# An antibody Fv against the ribonuclease P protein of Acholeplasma

The surface covered by this Fv, on the protein component of Acholeplasma ribonuclease P, comprised two helices, a loop following the first, and the charged C-terminal tail. The heavy chain (HC) lay mainly over the loop and tail, and the light chain (LC) against the helices. None of these binders was made or assayed; structures and outcomes alike are predictions.

Target: MKRVYSIKSKNELDLVFKEKKSVGNGYFVIYFIPHETPHFKYAISIGKKFGNAVERNQAKRRLRYIVSNYSNYINPKYRFVIVVRPQSNLLPYDLIKENITKLLIKAKLIEKEAQN

Starting Fv: VH: QVQLQHSGGGLEQPGGSLRISCAASGFTFGRGLMSWVRQAPGKGLQWVSTISLNTGTTHYADSVRGRFTVSRDTSKNMVYLQMNSLRVEDTALYYCVKRRVFYQFWGQGTLVTVSS VL: DIQMTQSPATLSVSPGETVTLSCRASQSVFNYFAWYRHKAGQAPMILVSGATTRASGAPARFSGSGYGTEFTLTITSLQSEDFAVYYCLQSLGMALTFGQGTKVEVK

The two are predicted to dock like this:
């Protein structure tokens, strides 16, 4: 994932959390806010209760990879933060991807698959 | 409900030009990918081109690169395929395809015939 | 470039039989993979999306499996409408890559 898609400043992060729009479950919470740029931006927030530095960096790499595969489908008018809860540490990649995908759909950051 | 309506097909001579169009409805036209796929008589399905509705970024099959141009008009919810320097082997039924992450919606296709 | 290779190229079978179609990707496409049934004169019909999810409107006799590079479509109790050409499709990136097709024909 290219760093142009990353939220870099504390001020930008604070704006996303201040809006208080979120979707979540026991593993992840996604906060999101509209914004006016040509593409989306995002950040990953993982606290030390999740695990050690190696475990946190692996989780970030997995989440960045998942987001990168969705990059052409993510609403460009949004910024979002994925908050990683400690309970997600032992999830296999497929369940991480499933949970993130469901939350991205619930937040309307990506479109639903087929309509019924 | 996603609907994709084709227009602009027909008969052209080798070396000629033709533009085919796809009108899209039933989804938010600012995100995801739109692809063109064709099937020549007696042949399999062949990908032609893709445009990102987010960014306008394009990608082409080698067989059409430099001759075909895919474009979008977000104000009219339209995707176009401009076909220049047409060849007999471009004769095919052309499908407009709206892509979700895993699922694809297909139009009914428009016939392009290239013959002298 | 990702290549998608289907086998067999042609399958001659009788109605009511159970068949398995295979598709191999030249590199991992994860689960960005679909199966289609295509009858002449109609748009392709999606049967399975995400490698394993039966598409809405696809008959229950179709099931998909696989992840990464190896994928399978199983059709139980073939019906008359199932004598058609089947395509696998990878959709990981900007390109859509189809396999060359498996023709299922009546014996």
């Amino acid at each position: 994932m290219k760093r142009v898609y990353s939220i870099k400043s504390k001020n930008e992060l604070d704006l996303v959390f201040k809006e208080k729009k979120s979707v979540g479950n026991g593993y992840f919470v996604i906060y999101f806010i509209p914004h006016e740029t040509p593409h989306f931006k995002y950040a990953i927030s993982i606290g030390k209760k999740f695990g050690n530095a190696v475990e946190r960096n692996q989780a970030k790499r997995r989440l960045r990879y998942i987001v990168s595969n969705y990059s052409n489908y993510i609403n460009p008018k949004y910024r979002f933060v994925i908050v990683v809860r400690p309970q997600s540490n032992l999830l296999p990649y497929d369940l991480i991807k499933e949970n993130i995908t469901k939350l991205l759909i619930k937040a309307k950051l990506i479109e639903k698959e087929a309509q019924n | 409900q996603v609907q994709l309506q084709h227009s602009g097909g027909g008969l052209e001579q080798p070396g000629g030009s033709l533009r085919i169009s796809c009108a899209a409805s039933g989804f938010t036209f600012g995100r995801g990918l739109m692809s063109w796929v064709r099937q020549a008589p007696g042949k399999g399905l062949q990908w032609v081109s893709t445009i990102s509705l987010n960014t306008g970024t394009t990608h082409y099959a080698d067989s059409v690169r430099g001759r075909f141009t895919v474009s979008r008009d977000t104000s009219k919810n339209m995707v176009y395929l401009q076909m220049n320097s047409l060849r007999v082997e471009d004769t095919a039924l052309y499908y407009c395809v709206k892509r979700r992450v895993f699922y694809q919606f297909w139009g009914q296709g428009t016939l392009v015939t290239v013959s002298s | 470039d990702i290549q998608m290779t289907q086998s067999p190229a042609t399958l001659s079978v009788s109605p009511g039989e159970t068949v398995t179609l295979s598709c191999r990707a030249s590199q991992s496409v994860f689960n960005y993979f679909a199966w289609y049934r295509h009858k002449a004169g109609q748009a392709p019909m999606i049967l399975v999306s995400g490698a394993t999810t039966r598409a809405s409107g696809a008959p229950a006799r179709f099931s998909g499996s696989g992840y990464g590079t190896e994928f399978t479509l199983t059709i139980t109790s073939l019906q008359s409408e199932d004598f058609a050409v089947y395509y696998c499709l990878q959709s990981l990136g900007m390109a859509l890559t189809f396999g060359q097709g498996t023709k299922v024909e009546v014996k």

Numbering runs sequentially along each chain, without an antibody scheme. Binder residues carry HC or LC, and unprefixed residues belong to the target. Each mutant was built on the baseline, the best design up to that point.

## HC Gly30Tyr and LC Met94Glu

HC Gly30, in CDR-H1, only grazed Pro76, and LC Met94, in CDR-L3, only grazed Asn72. From what the model said, swapping them for tyrosine and glutamate likely enhanced binding, and both were kept.

The tyrosine lay against Pro76 and Lys77, and neighbouring HC Arg31 gained a hydrogen bond to the Leu109 backbone. The glutamate hardly reached Asn72. Covering the proline with a ring seems the likelier benefit, though the swaps were not separated.

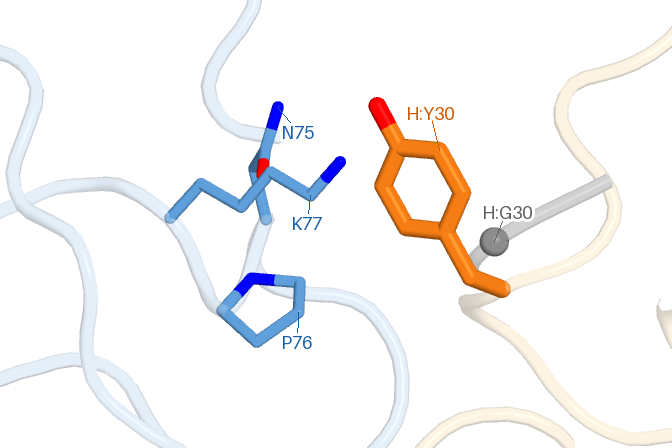
HC Gly30Tyr beside Pro76 and Lys77, with the old residue gray, the new one orange and target residues blue. The close-ups each come from a single predicted structure, whose polar contacts are dashed; only those that persist from model to model count as bonds in the text.

## HC Arg31Lys

HC Arg31 rested on Asn75 and Glu111 and hydrogen-bonded to the backbone of Lys108 and Leu109. Once lysine was in the sequence, predicted affinity was far lower, and the baseline stood.

The mutant could not be placed reliably on the target, so no contacts explain the loss. Keeping the positive charge was evidently not enough.

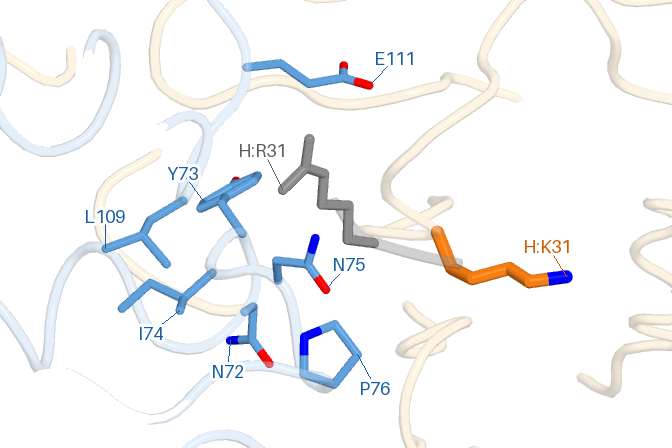
HC Arg31Lys with Asn75, Leu109 and Glu111.

## HC Leu33Arg and LC Ala55His

HC Leu33 sat against Asn72 and Tyr73, while LC Ala55 had no lasting target contact. In silico, the double mutant's affinity declined sharply relative to the baseline, and it was dropped.

No dependable binding mode emerged. A long, charged arginine may fit poorly where leucine met the Tyr73 ring, but the histidine could also have contributed.

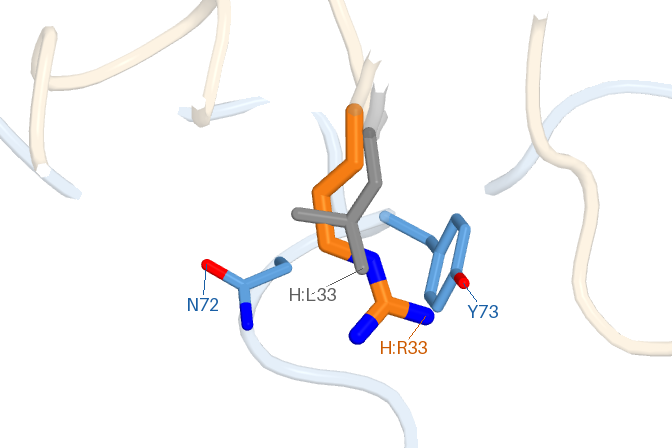
HC Leu33Arg, overlaid on the earlier design's pose, with Asn72 and Tyr73.

## LC Tyr32Phe

LC Tyr32, in CDR-L1, leaned on Lys97, and this swap removed only its hydroxyl. By the model's reckoning, the mutant was a stronger binder, and it became the baseline.

The phenylalanine kept Lys97 and added Asn69 and Tyr70, although HC Asn54 lost its hydrogen bond to the Ile74 backbone. With no hydroxyl to accommodate, the ring probably settled closer against the helix.

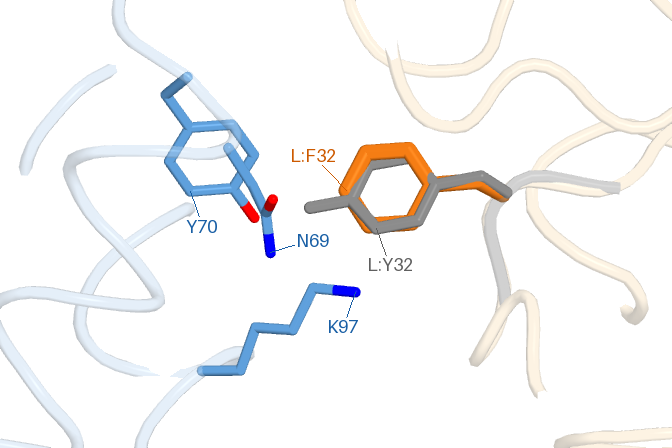
LC Tyr32Phe among Asn69, Tyr70 and Lys97.

## HC Tyr30Arg/Leu33Asp/Asn54Gly

HC Tyr30 covered Pro76 and Lys77, HC Leu33 met Asn72 and Tyr73, and HC Asn54 skimmed Ser71, Asn72, Ile74 and Pro76. The model indicated that these swaps likely diminished binding greatly, and none was kept.

The complex had no trustworthy geometry. Putting charges at two packing positions is a plausible cause, and this second charged replacement of HC Leu33 again suggested a preference for a nonpolar residue.

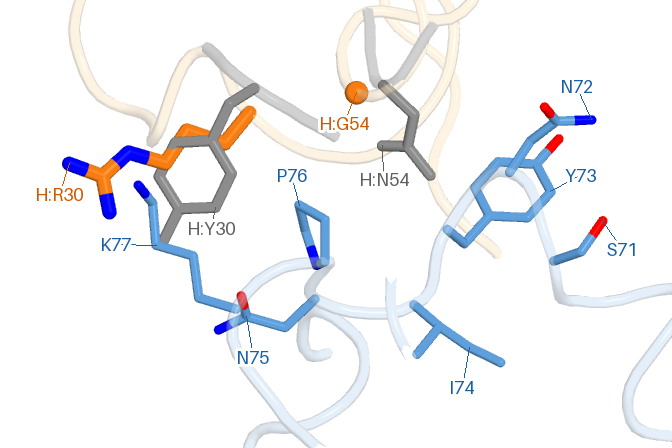
HC Tyr30Arg/Asn54Gly, superposed on the earlier design's pose, along Ser71 to Lys77.

## HC Arg31Ile/Tyr103Leu and LC Phe30Asn

HC Arg31 spanned Asn75, Glu111 and the backbone of Lys108 and Leu109. HC Tyr103 touched Ala114 and bonded to Glu113 through its main chain, and LC Phe30 lay against Tyr65 and Tyr93. With all three swaps in place, computed affinity was much lower, so the baseline stayed.

The Fv found no well-defined position. Losing two aromatic rings may have cost packing, but the blame cannot be assigned to one swap.

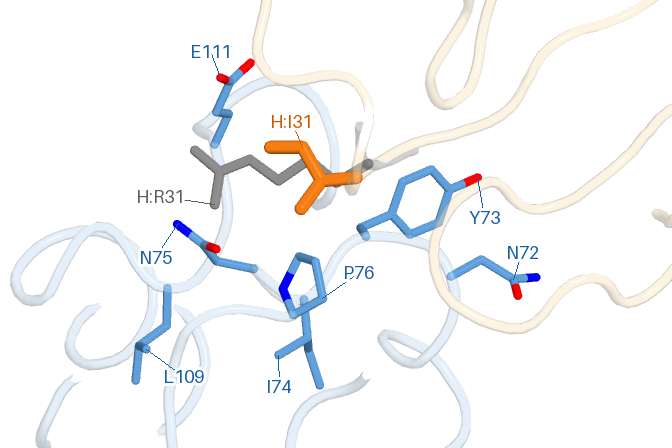
HC Arg31Ile near Tyr73, Asn75 and Glu111.

## HC Leu33Phe/Asn54Ile/Phe105Leu

HC Leu33 contacted Asn72 and Tyr73, HC Asn54 brushed the same loop, and HC Phe105 rested on Ala114. The triple mutant's affinity declined in silico, and it was set aside.

The new phenylalanine kept both partners and the isoleucine met Asn72 and Pro76, but HC Leu105 lost hold of the target. HC Tyr103 gained Gln115, whereas HC Tyr30 left Pro76 and Lys77 and HC Arg100 stopped packing against Glu111. Extra bulk along the loop may have displaced its neighbours.

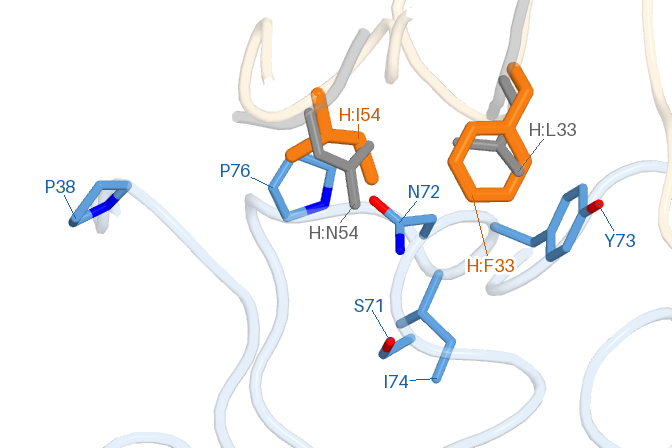
HC Leu33Phe/Asn54Ile with Asn72, Tyr73 and Pro76.

## LC Phe30Trp/Ser56Asn

LC Phe30 touched Tyr65 and Tyr93, and LC Ser56, in CDR-L2, just reached the tail from Ala114 to Asn116. The model reckoned this mutant about as good a binder as the baseline, which was retained.

The tryptophan added Asn69 and Lys97 and the asparagine met Gln115, but LC Phe32 lost Asn69. The larger ring perhaps just took over surface that its neighbour had covered.

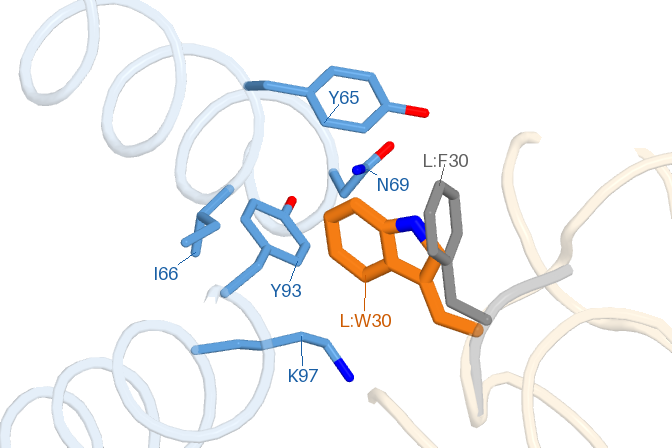
LC Phe30Trp with Tyr65, Asn69, Tyr93 and Lys97.

## HC Val101His

HC Val101, in CDR-H3, nestled against Tyr70 and Tyr73 while its backbone bonded to Glu113. Going by the model, histidine here likely weakened binding severely, and the valine stayed.

The histidine kept both tyrosines, reached Ile110, and touched and hydrogen-bonded to Glu113. HC Arg31 gained a salt bridge to Glu111, and LC Leu92 met Asn69. These gains do not explain the result; burying a larger, polar ring in a hydrophobic niche may have been costly.

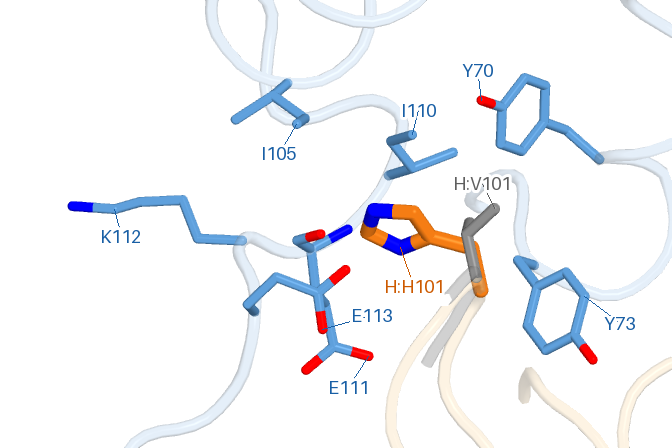
HC Val101His among Tyr70, Tyr73, Ile110 and Glu113.

## HC Arg31Val/Ser52Asn and LC Ser56Asn

HC Arg31 still engaged Asn75, Glu111 and the backbone of Lys108 and Leu109. HC Ser52 had only glancing contact with Asn72, as did LC Ser56 with the tail's end. Once these swaps were in, expected affinity was higher, and all three were carried forward.

The valine settled on Tyr73 and Asn75, HC Asn52 hydrogen-bonded to Asn72, and LC Asn56 lay along Gln115 and Asn116. New hydrogen bonds also joined HC Asn54 to the Pro38 backbone and HC Arg99 to Tyr73. HC Arg31 was therefore replaceable in this setting, possibly because a closer fit around the loop compensated.

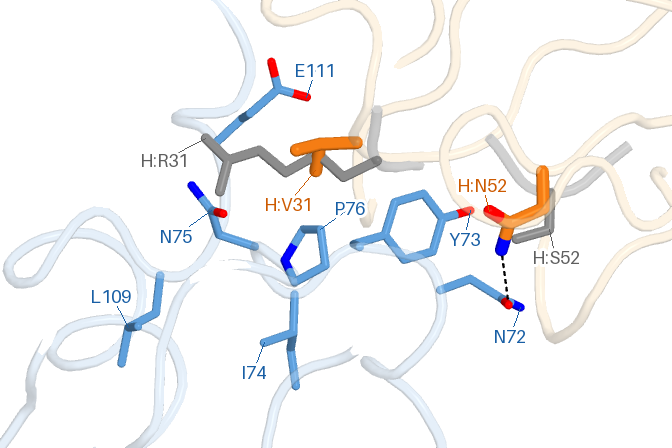
HC Arg31Val/Ser52Asn beside Asn72, Tyr73 and Asn75.

## LC Phe30Leu

In this baseline, LC Phe30 rested only on Tyr65. As the model judged it, the leucine mutant was the stronger binder, and it took over as baseline.

Leucine kept Tyr65, while LC Tyr67 lost its packing and hydrogen bond with Asp94. The contacts offer no explanation for the gain, but an aromatic ring was apparently unnecessary here.

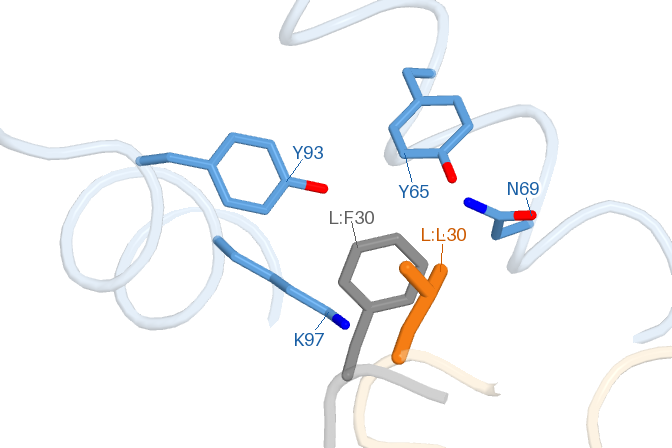
LC Phe30Leu with Tyr65 and Tyr93.

## HC Val31Ile/Arg99Glu/Arg100Ala

HC Val31 touched Tyr73 and Asn75, and HC Arg99 hydrogen-bonded to Tyr73. HC Arg100 lay across Glu111 and Glu113, salt-bridging the former and bonding to the Lys112 backbone. The prediction was that these swaps likely cut binding steeply, and they were discarded.

The isoleucine added Pro76, but the glutamate and alanine merely brushed Tyr73. Glu111 also lost its bonds to HC Thr28 and HC Lys98, and Glu113 its bond to HC Val101. Removing two positive charges and adding a negative one probably loosened this acidic stretch of tail.

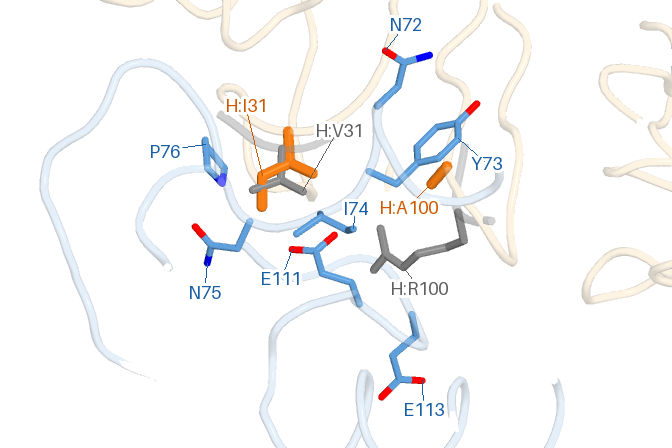
HC Val31Ile/Arg100Ala with Tyr73, Asn75, Glu111 and Glu113.

## HC Tyr30Trp and LC Asn31Gln/Gly93Met

HC Tyr30 lay on Pro76 and Lys77, LC Asn31 hydrogen-bonded to Lys97, and LC Gly93 scarcely reached Tyr73. With the three swaps introduced, modelled affinity was lower, and the baseline held.

Tryptophan and glutamine kept their predecessors' partners, the glutamine also leaning on Lys97. The methionine found no stable partner, and HC Phe102 lost Tyr70. A side chain in place of glycine might have disturbed CDR-H3, though that swap was not isolated.

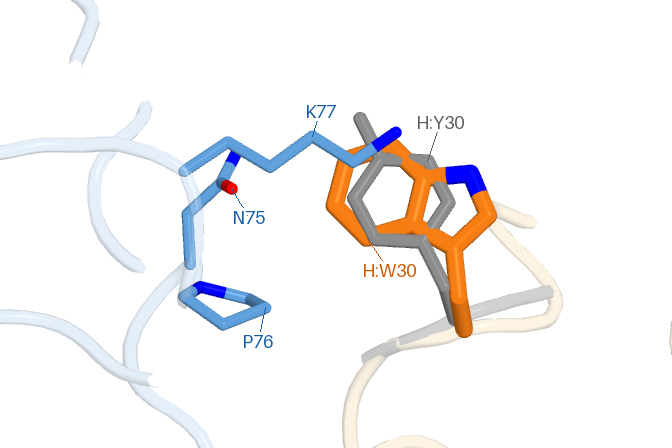
HC Tyr30Trp beside Pro76 and Lys77.

## HC Tyr103His

HC Tyr103 contacted Glu113 and Ala114, with a main-chain hydrogen bond to Glu113. In silico, the histidine mutant's affinity was roughly on par with the baseline, and the swap was not adopted.

Histidine preserved the Glu113 interactions but gave up Ala114. HC Gln1 met Gln115, and HC Thr28 lost its bond to Glu111. The tolerance may reflect a backbone bond that either residue can supply.

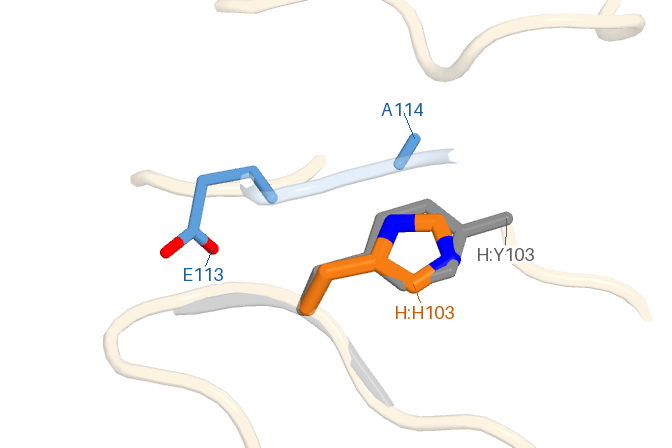
HC Tyr103His with Glu113 and Ala114.

## HC Phe27Asn/Tyr30Ile/Arg99Met

HC Phe27 grazed Glu111, HC Tyr30 covered Pro76 and Lys77, and HC Arg99 bonded to Tyr73. By the model's estimate, this mutant was a weaker binder than the baseline, and it was not kept.

Neither asparagine nor isoleucine held onto the target, and methionine touched Tyr73 without the hydrogen bond. The backbone bonds from HC Thr28 to Glu111 and HC Gly32 to Asn72 disappeared, while HC Asn54 switched from the backbone of Pro38 to that of Asn72 and Ile74. CDR-H1 may have shifted, since a phenylalanine at its start commonly supports its shape.

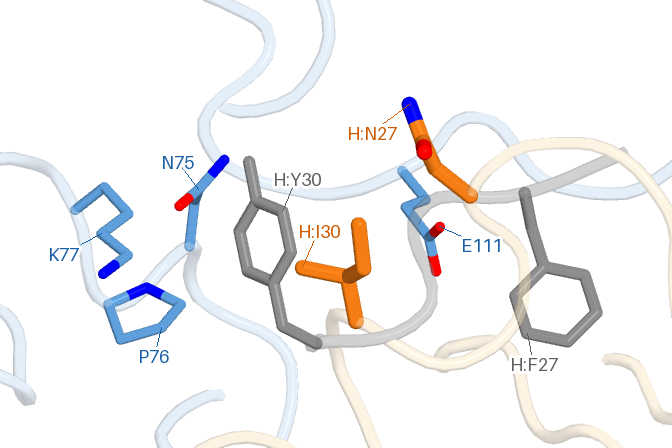
HC Phe27Asn/Tyr30Ile with Pro76, Lys77 and Glu111.

## The final design and what the target wants

The best design was the one completed by LC Phe30Leu, carrying HC Gly30Tyr/Arg31Val/Ser52Asn and LC Phe30Leu/Tyr32Phe/Ser56Asn/Met94Glu. It was predicted to bind far better than the start, with a confidently modelled interface.

Final Fv: VH: QVQLQHSGGGLEQPGGSLRISCAASGFTFYVGLMSWVRQAPGKGLQWVSTINLNTGTTHYADSVRGRFTVSRDTSKNMVYLQMNSLRVEDTALYYCVKRRVFYQFWGQGTLVTVSS VL: DIQMTQSPATLSVSPGETVTLSCRASQSVLNFFAWYRHKAGQAPMILVSGATTRANGAPARFSGSGYGTEFTLTITSLQSEDFAVYYCLQSLGEALTFGQGTKVEVK

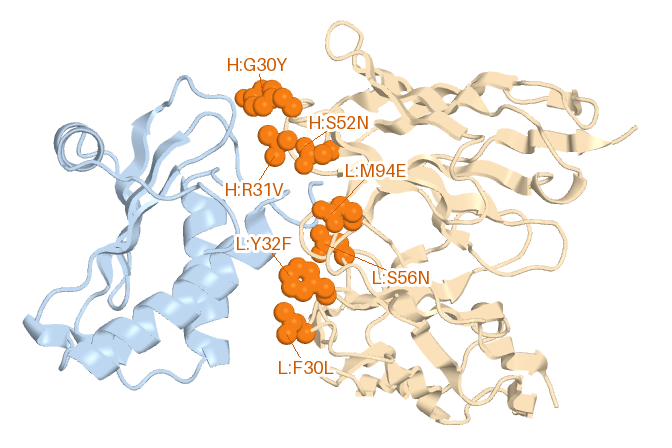
The final complex, with the target pale blue, the binder pale orange and side chains that differ from the start as orange spheres.

Along the loop from Asn72 to Lys77, the predictions favored tyrosine at HC 30 over Pro76, and modest aliphatic residues, HC Val31 and HC Leu33, against Tyr73. Asn72 took hydrogen bonds from HC Asn52, LC Glu94 and the HC Gly32 backbone. At the tail, they favored positive charge facing Glu111, from HC Lys98 and HC Arg100, with the backbone of HC 101 to 103 holding Glu113. These preferences rested largely on combined swaps and modelled contacts.

Single swaps gave cleaner evidence, favoring valine over histidine at HC 101 against Tyr70 and Tyr73, phenylalanine over tyrosine at LC 32, and leucine over phenylalanine at LC 30.

The predictions argued against lysine at HC 31 and, less directly, against charge at HC 33 or stripping the CDR-H3 arginines. Larger side chains often touched more of the target without improving predicted binding.